# Editing a minibinder against an archaeal DUF1893 protein

How can a small helical protein grip a surface that mixes charges, nonpolar side chains and exposed backbone? That was the problem posed by this site on a DUF1893 domain-containing protein from Candidatus Bathyarchaeota. Nonpolar groups benefit from burial, whereas polar groups that give up water need well-placed partners in return. All structures and binding effects here were computed, and none was measured.

Target sequence: MGLPSDVYLEKLEKLSLNLQIHRGGEAIFSSAGSGIAPLIEAIDSIGRAGLRGSIVADKIVGRAAALMAAYMEASEVHAALISAGAKEVLRGHGIGFRFSRETRAILSRDGADLCPFERLVLDVRDPSEAYKRIKAKLSGS

Starting binder, 65 residues: DDFRARFEKFKSEKDTDFLIQAAYLYAAGRKEGVSQKRLEKLLENPEVKEIFEELIKEAKLYLFY

Backbone model:
Amino acid sequence: MGLPSDVYLEKLEKLSLNLQIHRGGEAIFSSAGSGIAPLIEAIDSIGRAGLRGSIVADKIVGRAAALMAAYMEASEVHAALISAGAKEVLRGHGIGFRFSRETRAILSRDGADLCPFERLVLDVRDPSEAYKRIKAKLSGS
Amino acid sequence: DDFRARFEKFKSEKDTDFLIQAAYLYAAGRKEGVSQKRLEKLLENPEVKEIFEELIKEAKLYLFY
């Protein structure tokens, strides 16, 4: 028996998106952008109150993305690829999740190191602190 | 099936995390997020190339646990 397909992840593929956030049965944010920036854009444009209780579908979920899901108080995360660190964060915040495949860590382009945003939040437990660090890095400070 | 058995044996390889991430980035249309030089060197091994191609197929099916 094969595993059931995930309708949120299928929608990402059908629409050529990397991130979609749903609330109340509707897609309220969509992005084909890479990395963590689309999640920050969603938070900054919609606000945490508008995102609370949402379902986040994302093709690649590392610790940074999981901390942003916690920051916005998402109810559920659907990931194509999820890291072990992301699972720990989501469990610790009581956020449900499903995934297609797990990896140990999200890596840099050459695989020699962690992705820079993963390293940035490696020691961070507080979602608000993670948000501050990620925003600062994206703005070049 | 036979892919899952082969993949379980492959998981002990040092480049497994990189190959998995590369396949998922390729499936997402984001090959620019992967060092082509590093990936092409790994894919010189035909067994690794077969695993990579199967991982891409997996990523596009969006099955979940």

In the starting model, the binder's second helix lay across the target's Ile60, Ala80, Leu81, Ile106 and Leu107. The loop after it reached target Ser34 and Arg109, and the binder's C-terminal tail met the target's N-terminal region. Each round edited the best design so far, initially this one, and was compared with it.

## Round 1: Ala28 to Trp and Leu63 to Met

Changing Ala28 to Trp and Leu63 to Met left computed binding about the same. On the second helix, the large indole extended position 28's reach from target Lys59 to Ile60 and Ala80. However, binder Leu25 lost Ile60, and binder Tyr24 lost Leu81. In the tail, Met63 kept target Leu3 and Ser100 but released Ser5. Gains and losses may have cancelled, and neither edit was kept.

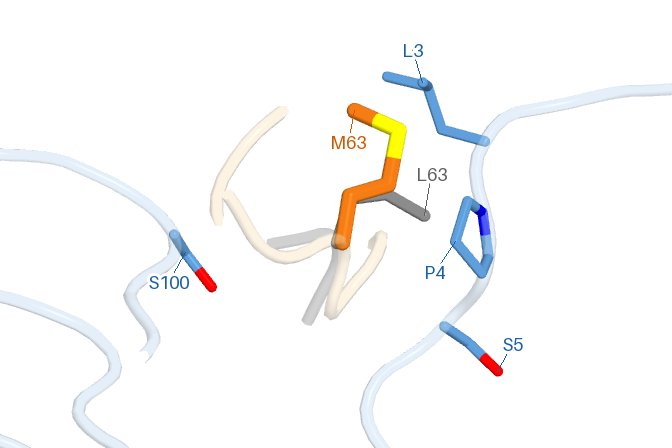
Leu63 to Met near target Leu3, Pro4, Ser5 and Ser100, with the old side chain gray, the new one orange and the target's residues blue. In every panel, a dashed line is a polar contact in that particular model; a bond that most other predictions lack is treated as absent in the text.

## Round 2: Tyr62 to Phe

With Tyr62 changed to Phe, the design ranked about level and was not adopted. Removing this tail residue's hydroxyl cost a hydrogen bond to target Glu13. The ring still rested against target Leu9, Glu10 and Glu13, and the backbone still bonded to Asp6. The hydroxyl's bond apparently added little, as is common where water competes.

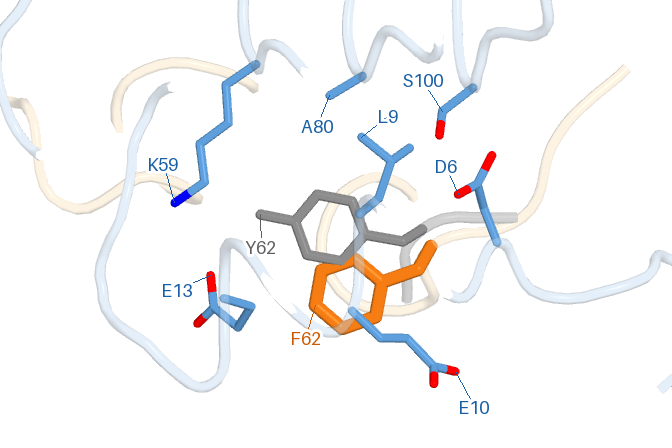
Tyr62 to Phe beside target Asp6, Leu9, Glu10 and Glu13.

## Round 3: Phe64 to Tyr

Phe64 to Tyr made no appreciable difference to predicted binding. Either ring lay against target Pro4, Ser5, Asp6 and Arg98, with the tail's backbone bonded to that of Pro4. The added hydroxyl found no target partner, and Phe64 stayed.

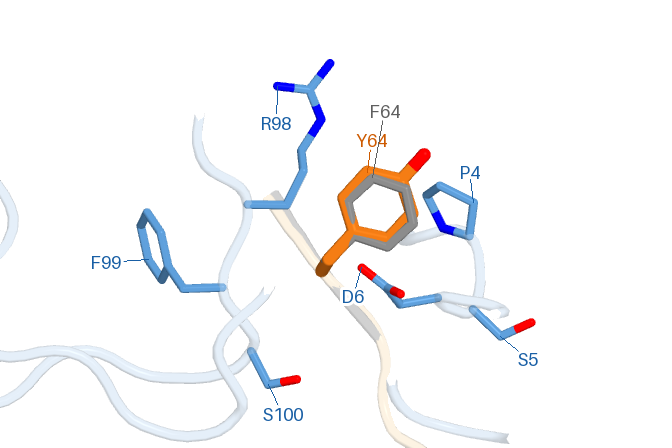
Phe64 to Tyr among target Pro4, Ser5, Asp6 and Arg98.

## Round 4: Tyr24 to Trp and Phe64 to Val

Together, Tyr24 to Trp and Phe64 to Val were predicted to impair binding severely. No reliable bound arrangement emerged, and the pair was dropped. Tyr24, on the second helix, had fitted against target Ala80, Leu81 and Arg101, where an indole may have been too bulky. Valine also removed the tail's ring from beside target Pro4, so either edit could have been responsible.

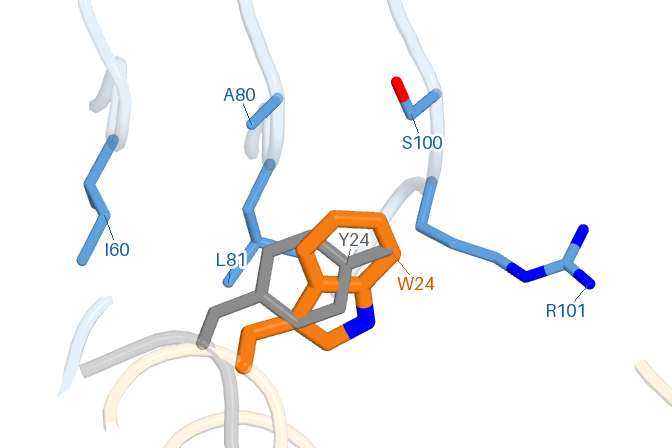
Tyr24 to Trp near target Ala80, Leu81 and Arg101.

## Round 5: Ala28 to Val and Tyr62 to Lys

Computed binding fell sharply with Ala28 to Val and Tyr62 to Lys. The complex could not be modelled with confidence, and both edits were discarded. Valine put a branched side chain, less suited to helices than alanine, next to target Lys59. Lysine might have paired with target Glu10 or Glu13, but offered a charged tip where a ring had covered Leu9. Their effects could not be separated.

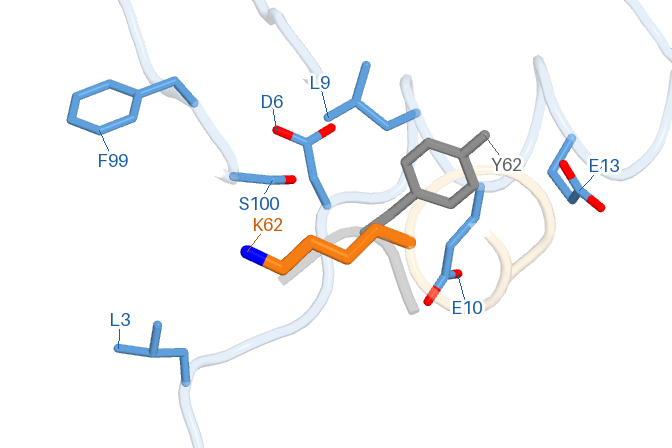
Tyr62 to Lys, laid onto the earlier design's pose, near target Asp6, Leu9, Glu10 and Glu13.

## Round 6: Glu32 to Asp and Glu58 to Pro

The variant with Glu32 to Asp and Glu58 to Pro ranked lower and was set aside. In the loop, Asp32 kept the backbone hydrogen bond to target Arg109 and added a bond to Ser34. Pro58 gave up a salt bridge to target Arg101, and proline, lacking an amide hydrogen, may have disturbed the fourth helix. The binder shifted, separating its Asp17 from target Arg104 and its Phe18 from Gly111.

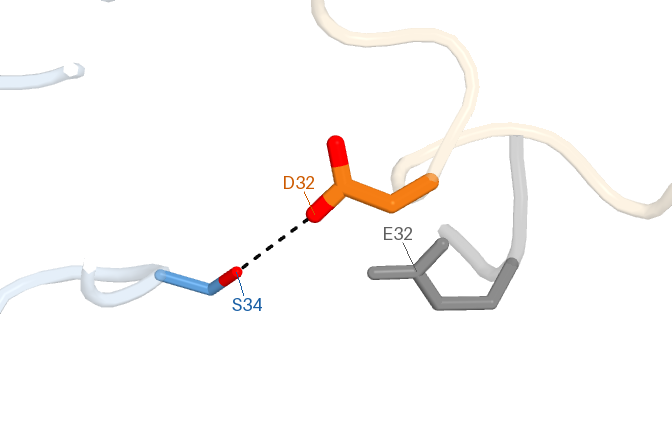
Glu32 to Asp beside target Ser34.

## Round 7: Tyr24 to Asp and Lys60 to Tyr

Tyr24 to Asp with Lys60 to Tyr gave what was expected to be a much weaker binder. Its placement was uncertain, and it was not kept. Lys60, on the fourth helix, had made no lasting target contact. Aspartate could in principle attract target Arg101, but could hardly replace Tyr24's cover over Ala80 and Leu81. That made position 24 the likelier cause, though it was never edited alone.

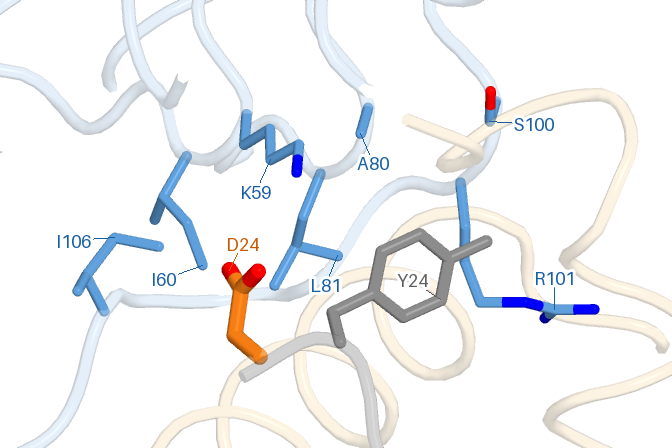
Tyr24 to Asp, laid onto the earlier design's pose, near target Ala80, Leu81 and Arg101.

## Round 8: Phe18 to Asp

On its own, Phe18 to Asp sent computed binding far down. The second-helix ring had lain against target Asp110 and Gly111, and the variant had no dependable pose. Glycine leaves its backbone open for a flat ring to rest on. Aspartate probably forfeited that fit while bringing a negative charge near Asp110. Phe18 was retained.

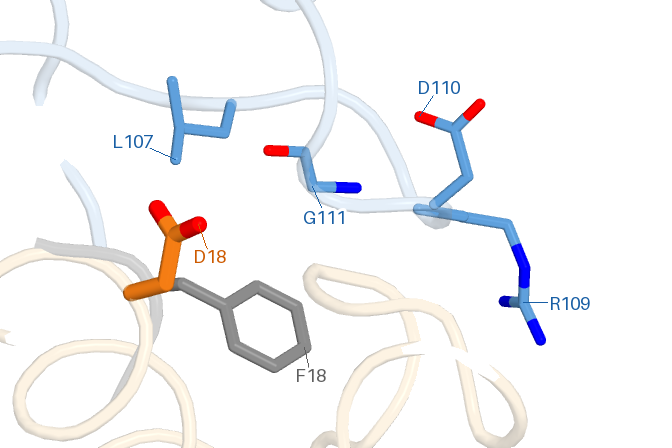
Phe18 to Asp by target Leu107, Arg109, Asp110 and Gly111.

## Round 9: Arg30 to Tyr and Val34 to Asp

The loop edits Arg30 to Tyr and Val34 to Asp were predicted to impair binding. Arg30 had hydrogen-bonded to target Ser34 and the backbone of Ala32, whereas tyrosine only leaned against Asn18 and Ser34. Asp34 merely grazed target Asp110, and binder positions 32, 34 and 35 all lost their backbone bonds to Arg109. The pair seems to have loosened the loop's hold, and was dropped.

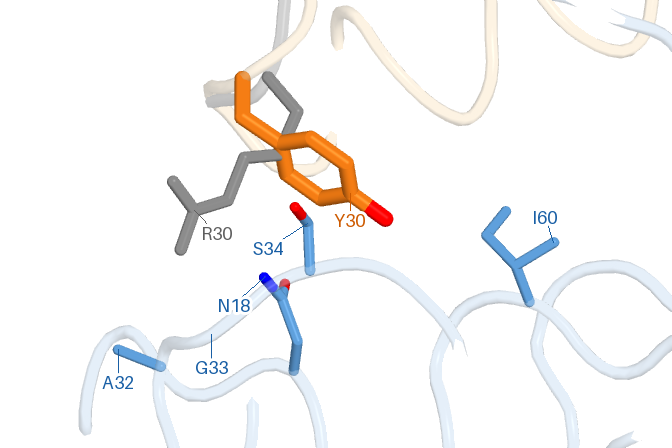
Arg30 to Tyr near target Asn18, Ala32 and Ser34.

## Round 10: Leu61 to Gln

Leu61 to Gln left the ranking essentially unchanged. At the base of the tail, both side chains only brushed target Ser5, so in this pose polarity apparently mattered little. A hydrogen bond appeared between binder Lys14 and the backbone of target Ala112, without evident benefit. Leu61 stayed.

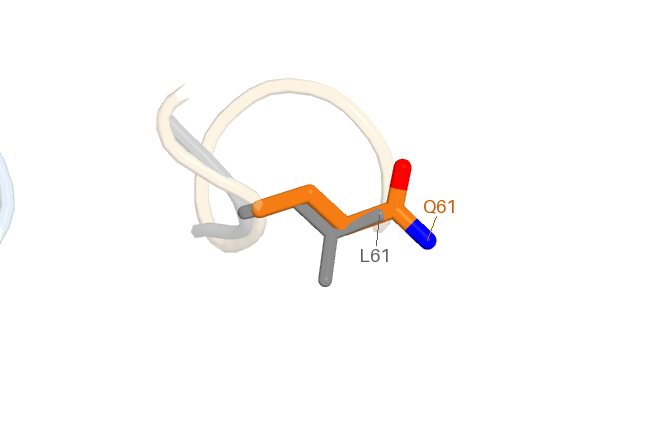
Leu61 to Gln, with no target residue close enough to be drawn.

## Round 11: Asp17 to Glu and Phe64 to Tyr

Combining Asp17 to Glu with Phe64 to Tyr ranked far lower. No trustworthy pose was found, and the pair was discarded. Since Tyr64 alone had been neutral, suspicion fell on Glu17. From the second helix, Asp17 had made a hydrogen bond to target Thr103 and a salt bridge to Arg104. Glutamate kept the charge, but its extra methylene probably put the carboxylate out of position.

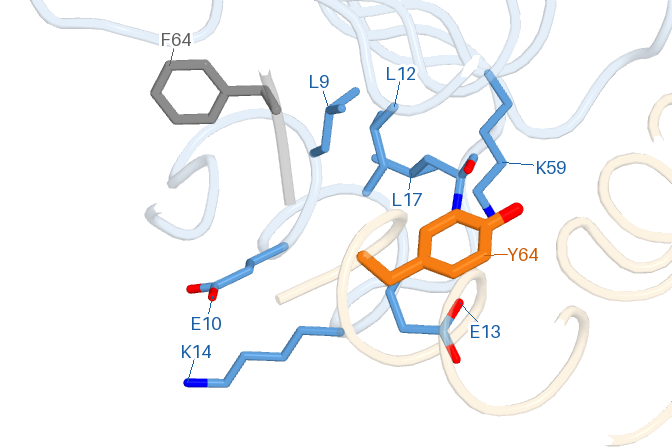
Phe64 to Tyr, laid onto the earlier design's pose, near target Leu9, Glu10, Glu13 and Lys59.

## Round 12: Gly33 to Glu

Gly33 to Glu was predicted to improve binding. The loop glycine had scarcely reached target Arg109, whereas glutamate formed a hydrogen bond to target Ser34. Binder Arg30 also settled against target Asn18. A carboxylate is a good acceptor for a serine hydroxyl, and replacing glycine may also have steadied the loop. This became the best design so far, and Glu33 was carried forward.

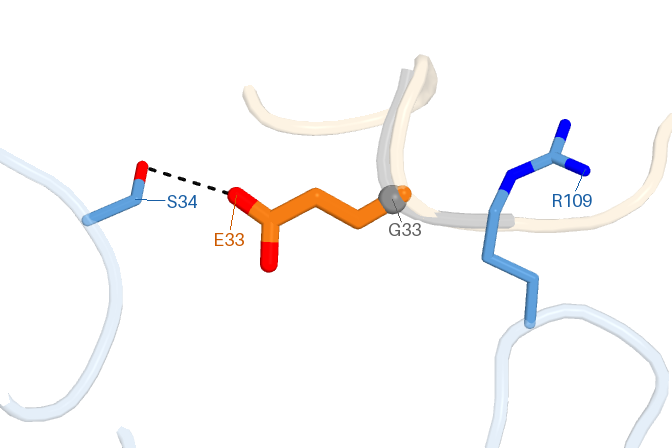
Gly33 to Glu near target Ser34 and Arg109.

## Round 13: Glu32 to Asp and Leu63 to Met

Computed binding held about steady with Glu32 to Asp and Leu63 to Met, and neither was adopted. Asp32 preserved the bond to target Arg109, which came from the binder's backbone. Met63 again kept target Leu3 and Ser100 while losing Ser5. The tolerance of Asp32 here suggested that Pro58 had caused the decline in round 6.

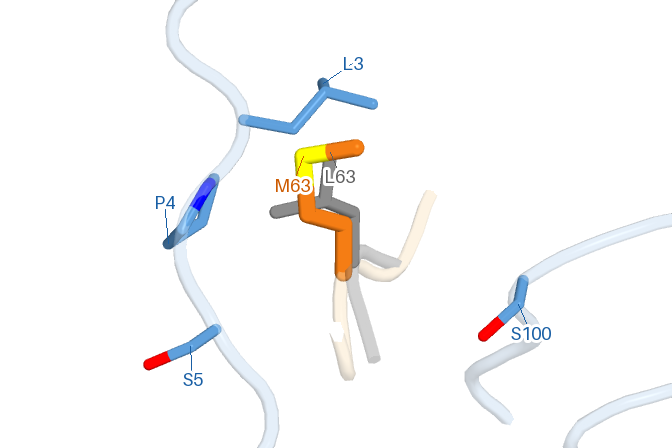
Leu63 to Met beside target Leu3, Pro4, Ser5 and Ser100.

## Round 14: Phe3 to Glu

After Phe3 to Glu, the design was expected to bind about as well as before. On the first helix, a ring resting against target Arg101 gave way to a salt bridge with it. Meanwhile binder Asp1 lost its own bridge to Arg101, and binder Arg4 moved away from the like-charged target Arg104. These exchanges seemed to balance, and Phe3 remained.

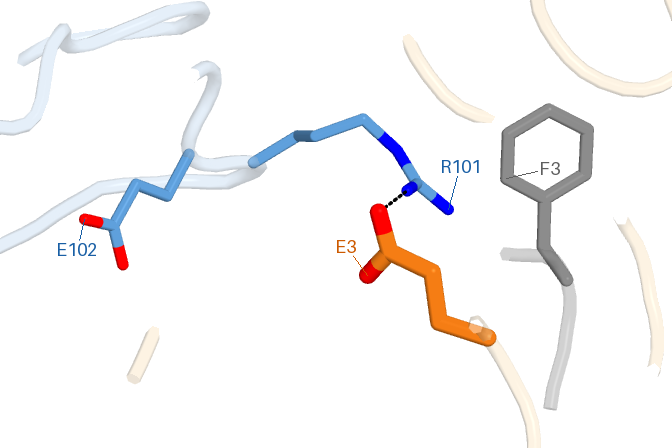
Phe3 to Glu near target Arg101 and Glu102.

## Round 15: Leu55 to Glu

Leu55 to Glu caused a large drop in computed binding. The variant lacked a credible pose and was dropped. Leu55 had only skimmed target Arg101 in the best design so far, so the contacts did not explain this. Possibly the leucine helped hold the fourth helix against the rest of the binder, a job poorly suited to a charged residue.

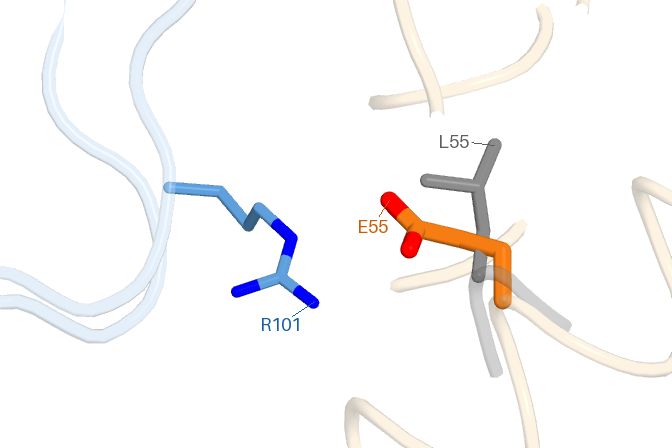
Leu55 to Glu near target Arg101.

## Round 16: Gln21 to Phe and Glu32 to Gln

A much weaker binder was predicted from Gln21 to Phe with Glu32 to Gln. No convincing complex emerged, and neither edit was kept. On the second helix, Gln21 had nestled against target Leu81, Ile106 and Leu107 while hydrogen-bonding to Leu107's backbone. Phenylalanine could not supply that bond and may have been too wide. With position 32 bonding through its backbone, Phe21 was the more plausible cause, although it was not isolated.

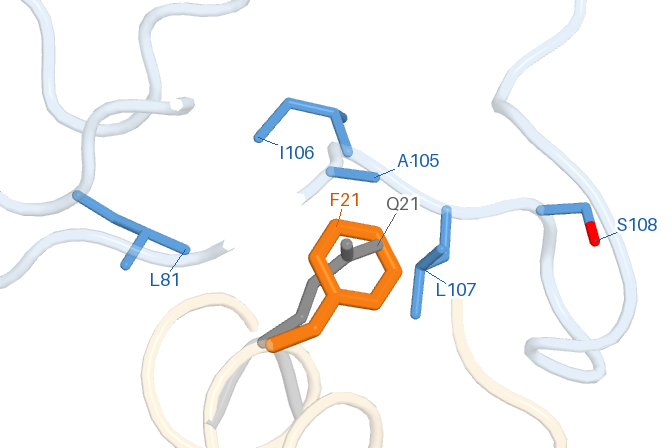
Gln21 to Phe among target Leu81, Ile106 and Leu107.

## Round 17: Glu32 to Met

Glu32 to Met had little effect on predicted binding and was not carried forward. The loop's backbone bond to target Arg109 survived even without an acidic side chain. Elsewhere, binder Asp1 lost its bridge to target Arg101, and Phe64 its backbone bond to Pro4, at no clear net cost.

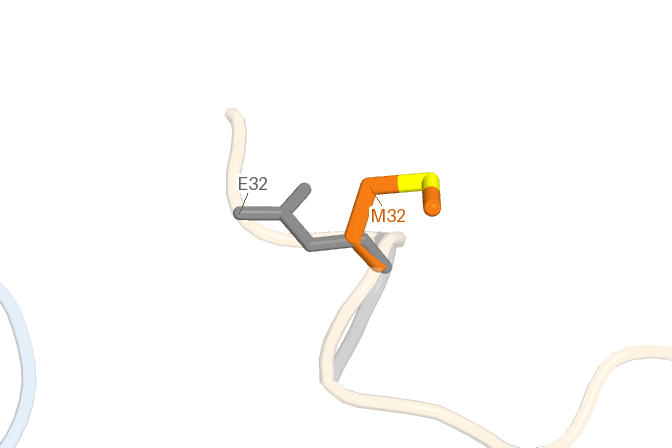
Glu32 to Met, with no target residue near enough to be drawn.

## Round 18: Glu33 to Gly and Phe64 to His

Computed binding went down with Glu33 to Gly and Phe64 to His. Glycine removed the hydrogen bond to target Ser34, and binder Arg30 left Asn18, undoing round 12. His64 kept most of the tail ring's contacts but lost target Ser5. The reversal could account for the decline, though histidine may have contributed. Glu33 and Phe64 stayed.

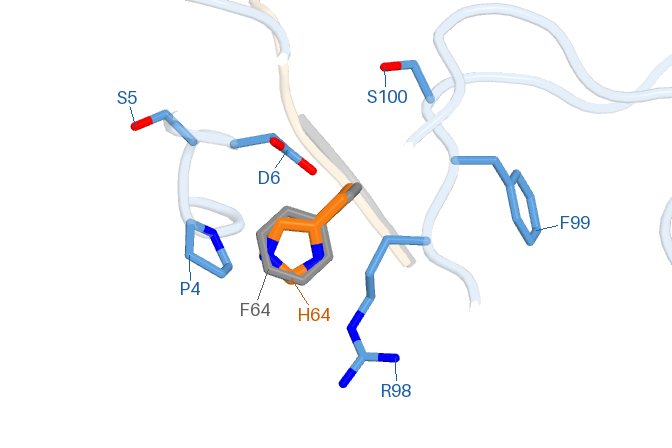
Phe64 to His near target Pro4, Ser5, Asp6 and Arg98.

## Round 19: Lys14 to Gln and Tyr62 to Leu

With Lys14 to Gln and Tyr62 to Leu, the design ranked higher. On the second helix, Lys14 had lacked a steady partner, while Gln14 hydrogen-bonded to the backbone of target Gly111. The tail rearranged: Leu62 made no lasting contact, Leu63 left target Leu3 and Ser100, and Leu61 moved against target Leu9, Glu10 and Glu13. The new bond, the new packing or both may have helped. Both edits were kept.

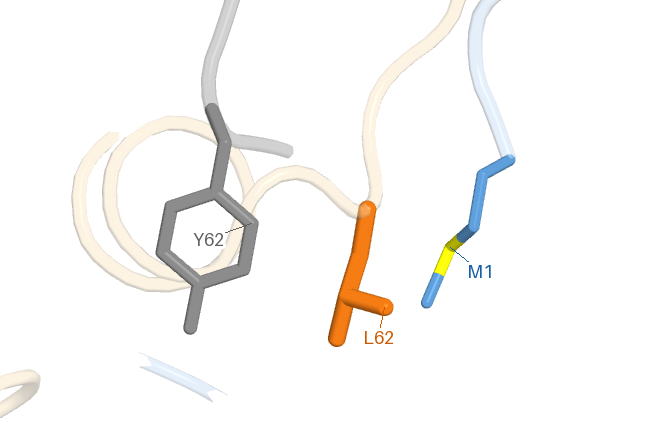
Tyr62 to Leu near target Met1, with the old binder laid onto the new pose.

## The final design

The best design overall carried Lys14 to Gln, Gly33 to Glu and Tyr62 to Leu. It ranked above the start, and its interface was predicted with confidence.

Final sequence: DDFRARFEKFKSEQDTDFLIQAAYLYAAGRKEEVSQKRLEKLLENPEVKEIFEELIKEAKLLLFY

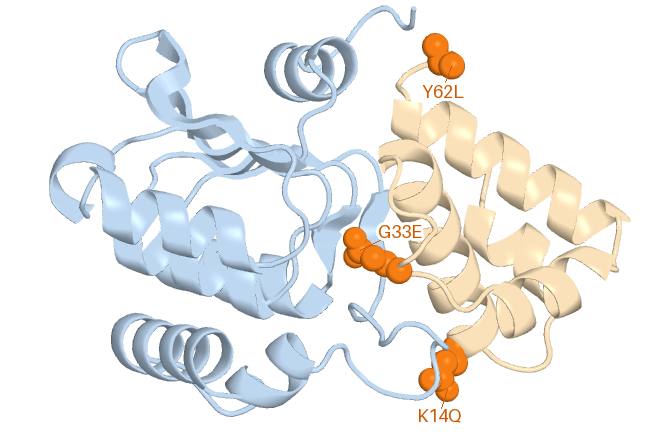
The whole final complex, with the target pale blue, the binder pale orange and the side chains that differ from the start as orange spheres.

## What this target wants from a binder

The predictions favored a closely fitted second helix. That meant a short acid at binder position 17 for target Thr103 and Arg104, a ring at 18 against Asp110 and Gly111, glutamine at 21 for Leu107's backbone, and tyrosine at 24 over Ala80 and Leu81. The evidence was most direct for Phe18, since the others were edited in pairs.

In the loop, they favored Glu33 and Arg30 facing target Ser34, with backbone bonds to Arg109 intact. Position 32 accepted Glu, Asp or Met. Around target Arg101, they supported keeping binder Leu55 and Glu58. Gln14 and Leu62 were favored as a pair, with Leu61 covering target Leu9 and the last tail residues making no steady contact.

The predictions argued against acids at 18 or 55 and, less certainly, against a longer acid at 17, a ring at 21, Trp or Asp at 24, proline at 58, and Tyr30 with Asp34. An extra contact did not reliably raise computed binding, and a nearby target arginine was not reason enough to add an acid.